# Mutating a nanobody against UPF0102 protein EIL50_00425

The target is the bacterial UPF0102 protein EIL50_00425, possibly a single domain of it.

Target sequence: MSWRGSPKHVAYRKGVWGERLAALFLQLKGYRILARRYRTPVGELDVIAQKGAMIVAVEVKKRATLREAQEILAMCSHQRMYRALSFYLTHHGRYATYDIRLDGVCLGAWFFPVHMRGLSR

Starting nanobody, numbered sequentially rather than by an antibody scheme: QVQLQESGGGLVQAGGSLRLSCAASGSTSGILYMGWYRQAPGKQREFVAISLDKYTNYAGSVKGRFTISRDNAKNTVYLQMNSLEPEDTAVYYCNVRMPFGHYWGQGTQVTVSA

In silico complex, binder last:
Amino acid sequence: MSWRGSPKHVAYRKGVWGERLAALFLQLKGYRILARRYRTPVGELDVIAQKGAMIVAVEVKKRATLREAQEILAMCSHQRMYRALSFYLTHHGRYATYDIRLDGVCLGAWFFPVHMRGLSR
Amino acid sequence: QVQLQESGGGLVQAGGSLRLSCAASGSTSGILYMGWYRQAPGKQREFVAISLDKYTNYAGSVKGRFTISRDNAKNTVYLQMNSLEPEDTAVYYCNVRMPFGHYWGQGTQVTVSA
Repeated sequence: MSWRGSPKHVAYRKGVWGERLAALFLQLKGYRILARRYRTPVGELDVIAQKGAMIVAVEVKKRATLREAQEILAMCSHQRMYRALSFYLTHHGRYATYDIRLDGVCLGAWFFPVHMRGLSR
Repeated sequence: QVQLQESGGGLVQAGGSLRLSCAASGSTSGILYMGWYRQAPGKQREFVAISLDKYTNYAGSVKGRFTISRDNAKNTVYLQMNSLEPEDTAVYYCNVRMPFGHYWGQGTQVTVSA
């Protein structure tokens, strides 16, 4: 279910700064950033990161509140994210044996990121 | 719990052709892509070809000679290998990617003699 139209439809845009903050936060947690704003014919990923033998697609949501960011993240298409990440793997064969995971990074007004690991089943 | 059954490998002279196939069975709901990798003696496993929905991609060394195709109804992927060269000699592995893991076949030997 996509979100509903209303006067409160004005979504906070993901900015370059929000994505940069999320990437820095992930780097401080030991992730290596492999790509940002990765566009493919099957979808776009905000961040692709690595930790150990795991390649992670990360969706970044920045909203007025952390709860709002988490709610919007919960509505993201996991299939789209998996397909885009799989496209990345087809072009980076050295990761052939790596596992994959979908994550989110949520930012509210106070810029305290929350890293949500494993968004799908 | 995906089982992969590979077939079609063997010995062929340079310039010849082989067709590999790999059937996936078991819990196959949610397959993201199916593809082929290979490993020559003393080398790392390397990407050969992948089928992701209607998109296909190939390693540069096999472009124009190999063709991947997929029968989604049978969860089967094929690799048509034409104009084979001795450098194509390797164990070829079927690969199936799922959201929470990936699966590899046991491999099938392809040997291309000069």

All structures and binding outcomes here are computed predictions, not measurements.

## Mutant 1: M98→K

M98→K, in CDR3, is predicted to be harmless but brings no gain, so the starting design remains the running best. The methionine only grazes target I100, and the lysine finds no lasting partner. Elsewhere, binder F47 gains contact with target T90, while binder L52 leaves target S86 and binder N57 loses its hydrogen bond to the T90 backbone. The new charge is probably tolerated because it stays clear of the target.

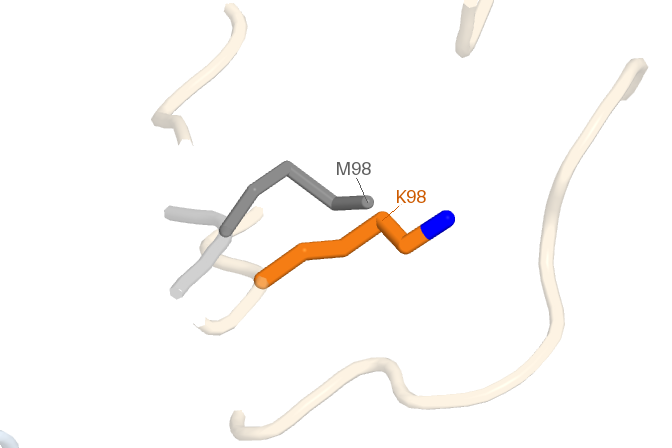
M98→K, with the old side chain in gray and the new one in orange; target residues, blue in close-ups, are too distant to appear here. In every panel, a dashed line is a polar contact in that particular model; some don't hold up in repeat predictions, and the text doesn't count them.

## Mutant 2: R97→P

Predicted affinity is far lower with R97→P in CDR3. The arginine hydrogen-bonds to the backbone of target Y98 and rests against target I100, whereas the mutant cannot be placed reliably on the target. Proline has neither the reach nor the hydrogen-bond donors of arginine, and it may also distort the loop.

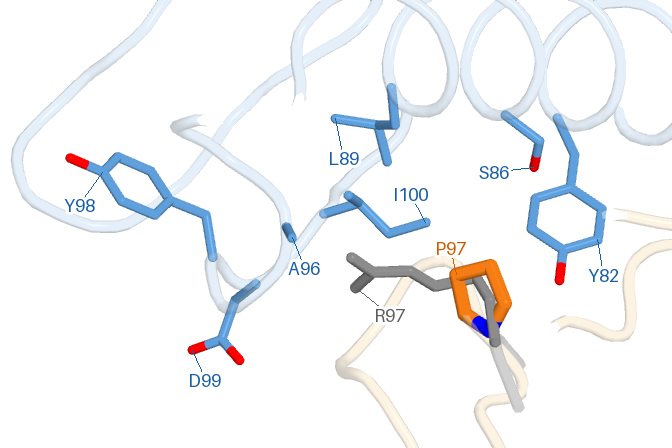
R97→P, with target residues including A96, Y98 and I100.

## Mutant 3: M98→G

M98→G in CDR3 is predicted to impair binding. The mutant's binding geometry is uncertain, and losing a marginal contact with target I100 hardly explains the result. Since lysine is tolerated here, glycine may leave the loop too flexible or poorly supported.

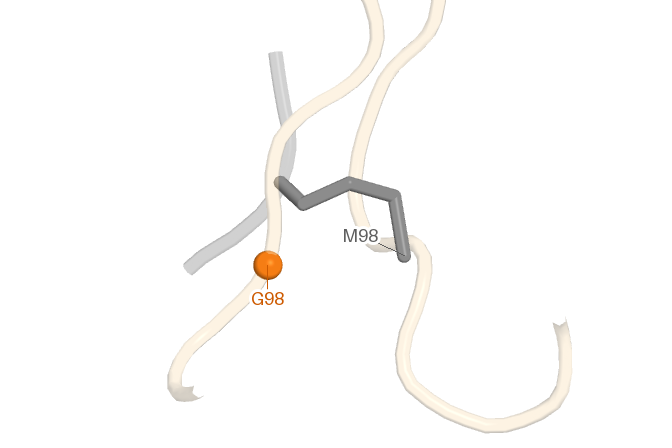
M98→G, with no target residue near enough to show.

## Mutant 4: R97→L

With R97→L in CDR3, predicted binding is reduced. No dependable model of the complex emerges. Leucine could in principle supply nonpolar contact with target I100, but its side chain cannot replace the hydrogen bond to the target Y98 backbone, which suggests that arginine's polar tip matters.

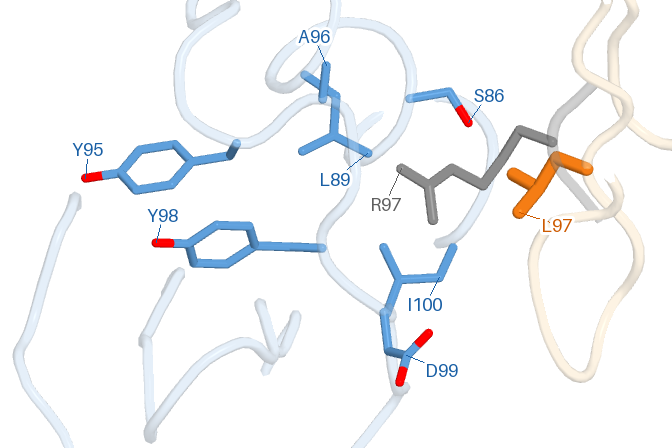
R97→L, shown with target L89, A96, Y98, I100 and their neighbors.

## Mutant 5: H102→N

H102→N in CDR3 is predicted to improve binding, and this mutant becomes the running best. The histidine lies against target T97 and Y98 and hydrogen-bonds to their backbone. Asparagine bonds instead to the backbone of target A96, while binder L52 loses contact with target F87. A compact amide may fit this stretch of backbone more comfortably than a ring does.

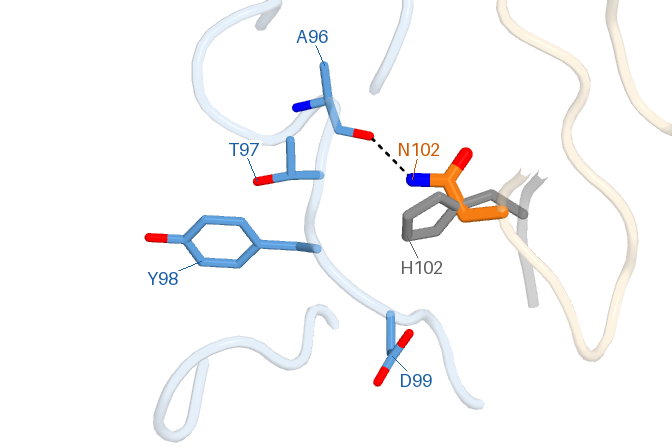
H102→N beside target A96, T97, Y98 and D99.

## Mutant 6: F100→G

Added to H102→N, the CDR3 mutation F100→G is predicted to be harmful. The phenylalanine only brushes target Y82 and S120. The glycine backbone forms a hydrogen bond to Y82, and binder N102 gains one to the target Y98 backbone. However, binder R97 loses both its own bond to Y98 and its contact with target I100, which may outweigh those gains.

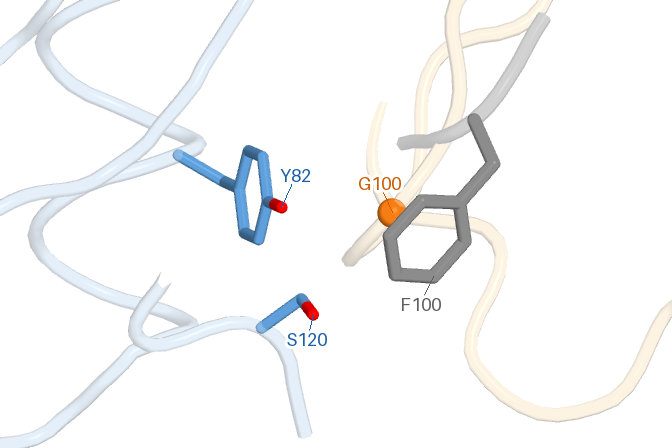
F100→G near target Y82 and S120.

## Mutant 7: I50→M

Predicted affinity is lower for I50→M in CDR2. Both side chains touch target T90, but the surrounding interface shifts. Binder L32 reaches target Q79, binder R45 reaches target T97, and binder R97 trades its bond to the target Y98 backbone for one from its own backbone to target Y82. The longer methionine may push the nanobody into a less favorable position.

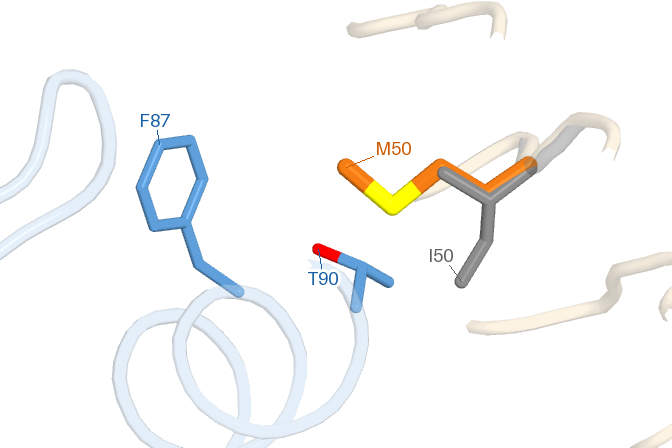
I50→M with target F87 and T90, the old binder superimposed on the new pose.

## Mutant 8: L52→F

L52→F in CDR2 is predicted to be helpful and joins H102→N in the running best. Leucine contacts target R83 and S86. Phenylalanine keeps both and extends to target V42, F87 and T90, and binder Y33 also gains contact with T90. The broad aromatic ring probably covers the surface between the target's helix and its V42 loop more fully.

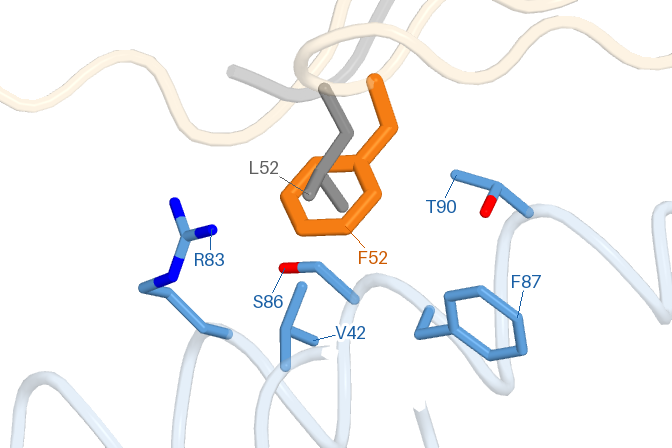
L52→F among target V42, R83, S86, F87 and T90.

## Mutant 9: R97→K

R97→K in CDR3 is predicted to impair binding. Like arginine, lysine bonds to the backbone of target A96 and Y98 and touches target I100, and it adds contacts with target Y82 and L89. These local contacts do not explain the decline. The cost may lie elsewhere: despite gains at binder L32 and Y37, binder Y33 and F52 both leave target T90, and binder F100 leaves target S120.

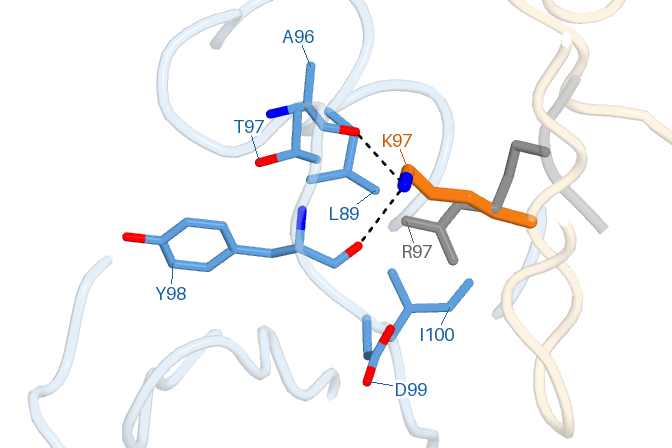
R97→K with target L89 and the stretch from A96 to I100.

## Mutant 10: M98→L

Predicted binding is sharply reduced by M98→L in CDR3. Methionine's faint contact with target I100 disappears, binder Y33 and F52 lose target T90, and the binder P99 backbone gains a hydrogen bond to target Y82. The effect is probably indirect. Long, unbranched methionine or lysine may support a loop shape that glycine and branched leucine do not.

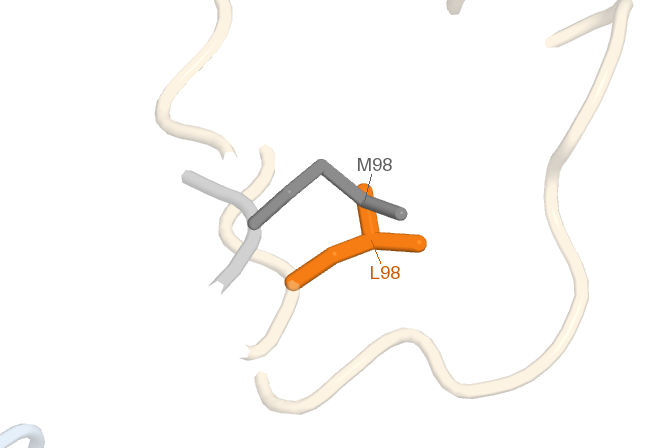
M98→L, with no target residue within drawing distance.

## Mutant 11: Y33→A

For Y33→A in CDR1, predicted affinity is lower. The tyrosine spans target S86, L89, T90 and A96 and hydrogen-bonds to the A96 backbone. Alanine makes no persistent contact. Binder N57 picks up T90 and binder R97 picks up L89, but this apparently cannot replace a ring that bridges the site.

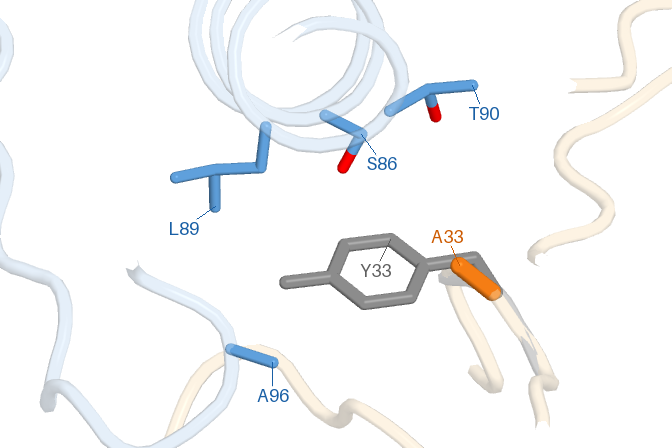
Y33→A facing target S86, L89, T90 and A96.

## Mutant 12: N102→G

N102→G in CDR3 is predicted to be very harmful. In the running best, the asparagine now sits against target T97 and bonds to its backbone. Glycine does neither, and binder Y33 also slips off target T90. The loss of a polar anchor and added loop flexibility could both contribute.

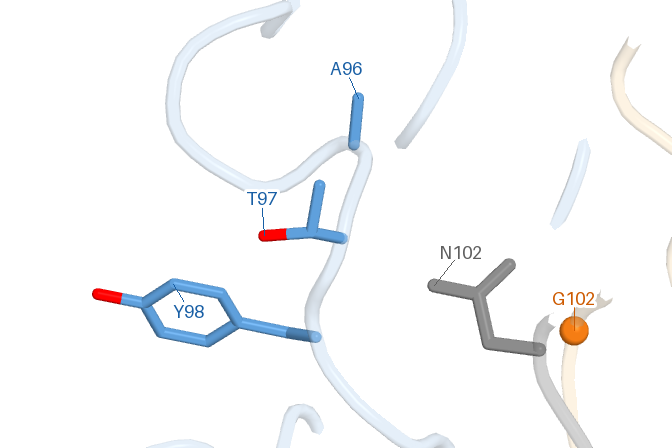
N102→G next to target A96, T97 and Y98.

## Mutant 13: P99→W

Predicted affinity is much lower with P99→W in CDR3. Proline rests on target Y82, and tryptophan keeps that contact while reaching target Q79. Binder R97 gains target L89, but binder Y33 loses target T90 and binder F100 loses target S120. The large indole may unsettle its neighbors, or the loop may need proline's rigidity.

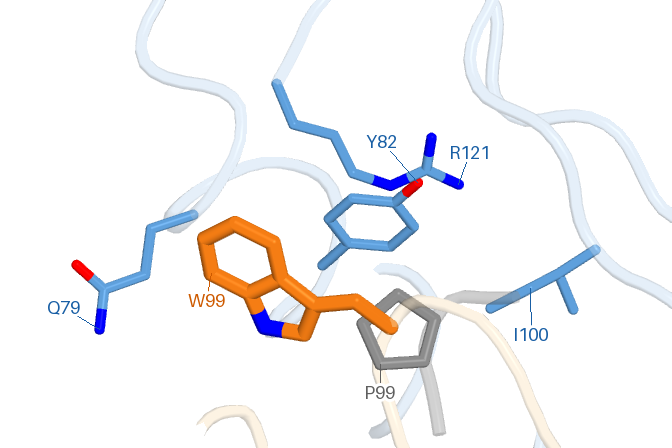
P99→W with target Q79, Y82, I100 and R121.

## Mutant 14: P99→M

P99→M in CDR3 is predicted to impair binding. Methionine still meets target Y82, but binder Y33 loses target S86 and T90, while binder N57 gains contact with T90. Both replacements for proline preserve the Y82 contact, so proline's value probably lies in its compact shape and restrained backbone.

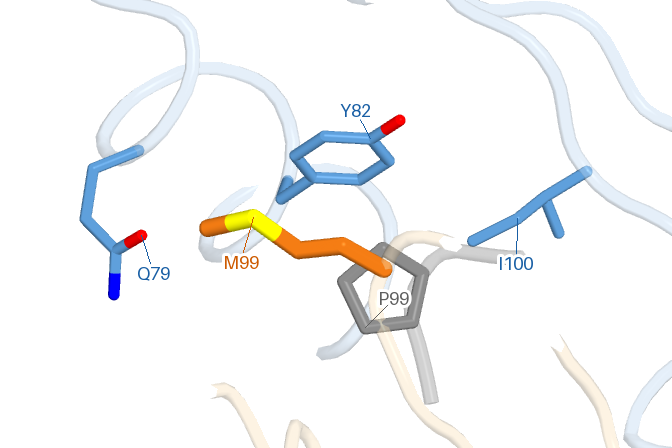
P99→M near target Q79, Y82 and I100.

## Mutant 15: I50→S

With I50→S in CDR2, predicted binding is greatly reduced. Isoleucine sits against target T90, while the serine mutant has no trustworthy pose to inspect. Taken with the methionine result, this suggests a need for a branched, nonpolar side chain of about isoleucine's size.

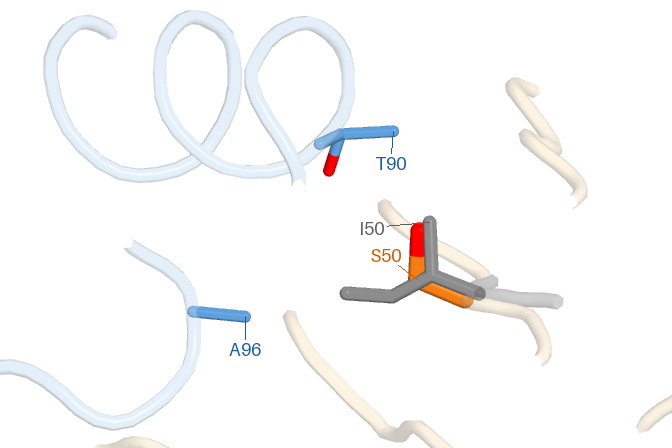
I50→S with target T90 and A96.

## Mutant 16: R97→L

On the H102→N/L52→F background, R97→L in CDR3 is predicted to impair binding severely. Here the arginine bonds to the backbone of target A96 and Y98 and contacts target I100. The leucine mutant again cannot be positioned with confidence, consistent with a need for a long hydrogen-bond donor.

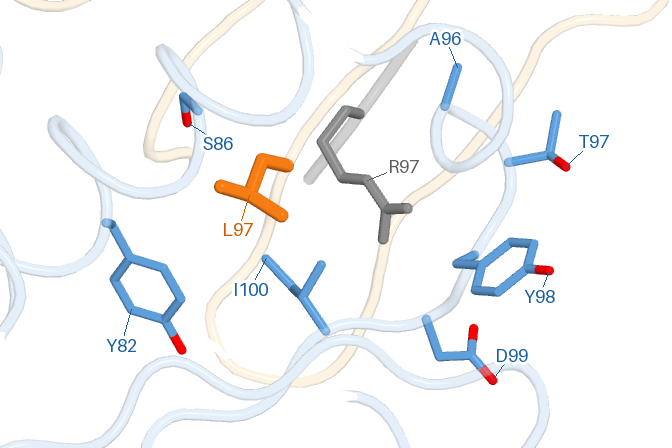
R97→L with target Y82, S86 and A96 through I100.

## Mutant 17: F100→G

On the H102→N/L52→F background, F100→G in CDR3 gives higher predicted affinity, and the mutant becomes the running best. Phenylalanine touches target S120 and R121, while glycine has no stable contact. Binder R97, however, now also lies against target T97 and bonds to its backbone.

The same mutation is predicted to be harmful before L52→F is present, when R97 loses contacts instead. Its effect therefore seems to depend on how the rest of the interface lets that arginine settle.

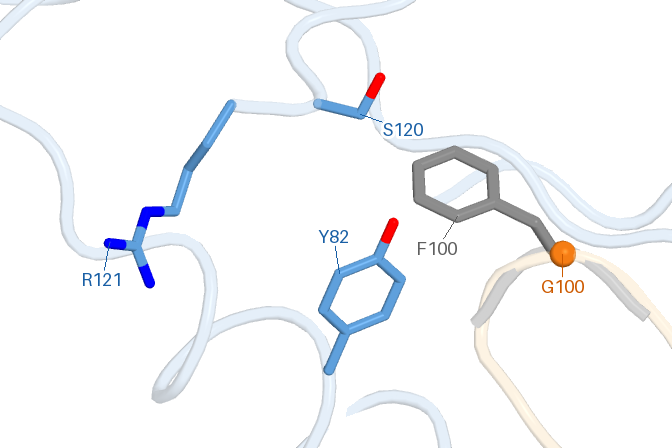
F100→G beside target Y82, S120 and R121.

## Mutant 18: Y33→L

Y33→L in CDR1 is predicted to be strongly harmful. Leucine retains target S86 but gives up target L89, T90 and A96, including the backbone hydrogen bond. Binder Y37 and F47 take up contact with A96, yet binder F52, Y55 and R97 lose target T90, P41 and I100, respectively. Like alanine, leucine seems to lack the reach and the hydroxyl that this site favors.

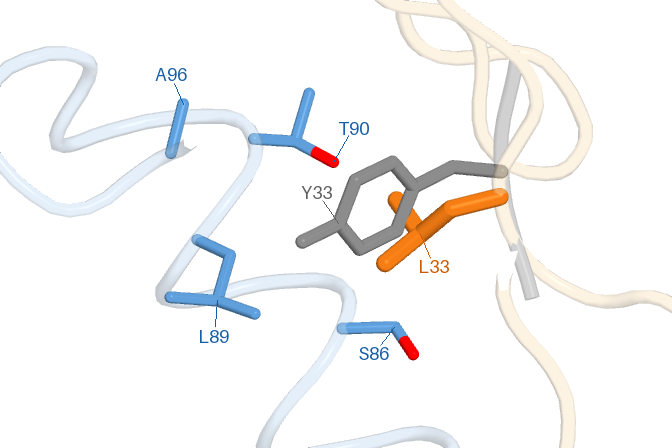
Y33→L opposite target S86, L89, T90 and A96.

## Mutant 19: R97→K

With R97→K in CDR3 on the H102→N/L52→F/F100→G background, predicted affinity is far lower. Arginine bonds to the backbone of target A96, T97 and Y98 and touches target T97 and I100. Lysine keeps only the A96 bond and leans on target L89. Binder N102 picks up a bond to target Y98, but binder Y33 loses target T90 and its bond to A96. Both lysine mutants suggest that charge alone cannot substitute for arginine's broad guanidinium group.

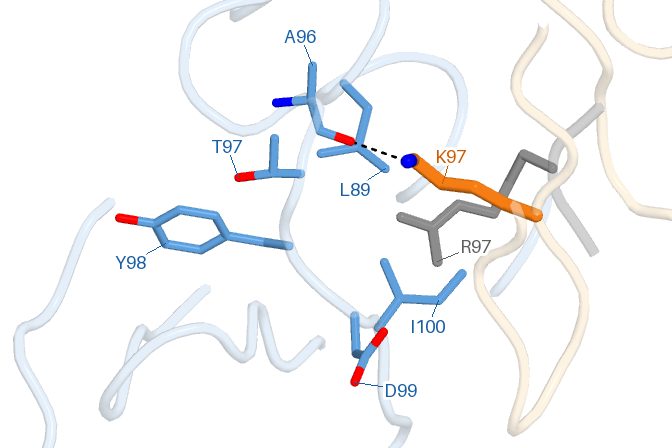
R97→K alongside target L89, A96, T97, Y98, D99 and I100.

## Final design: L52→F/F100→G/H102→N

The overall best carries L52→F/F100→G/H102→N. Its predicted binding is greatly improved over the starting design, and its interface is modelled with confidence.

Final sequence: QVQLQESGGGLVQAGGSLRLSCAASGSTSGILYMGWYRQAPGKQREFVAISFDKYTNYAGSVKGRFTISRDNAKNTVYLQMNSLEPEDTAVYYCNVRMPGGNYWGQGTQVTVSA

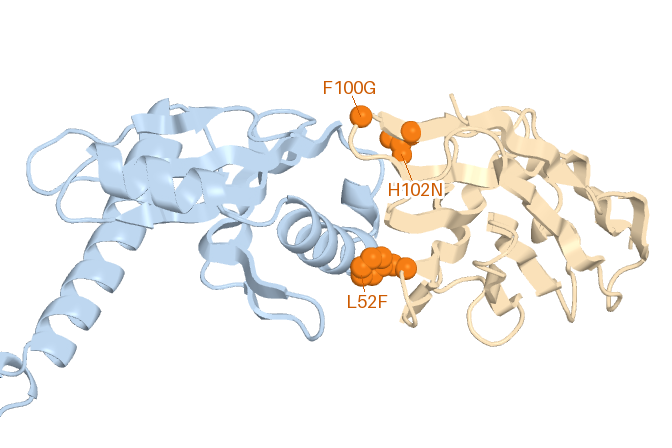
The whole final complex, with the target in pale blue, the binder in pale orange and the L52→F/F100→G/H102→N changes as orange spheres.

The predictions favor a binder that covers the target helix from Y82 to H91 with aromatic and nonpolar side chains. Binder F52 spreads from that helix to target V42, and binder I50 fits against target T90. Binder Y33 links the helix to target A96 through both packing and a hydrogen bond. Binder D53, in a salt bridge with target R83, and binder L32, Y55 and N57 also line this face, though no mutation tests them.

Along target A96 to Y98, the predictions favor side chains that hydrogen-bond to the backbone: arginine at binder position 97 and asparagine at 102. The intervening CDR3 residues appear to matter largely through loop shape. Proline is preferred at 99, and methionine suits 98, with lysine tolerated in the starting design. Glycine at 100 is predicted to help only once F52 is present.

The changes to avoid are replacing binder R97, even with lysine, shrinking Y33, swapping I50 for a longer or a small polar residue, enlarging P99, and placing glycine at 98 or 102 or leucine at 98. Each is predicted to impair binding, sometimes even when the new residue keeps or extends its own contacts.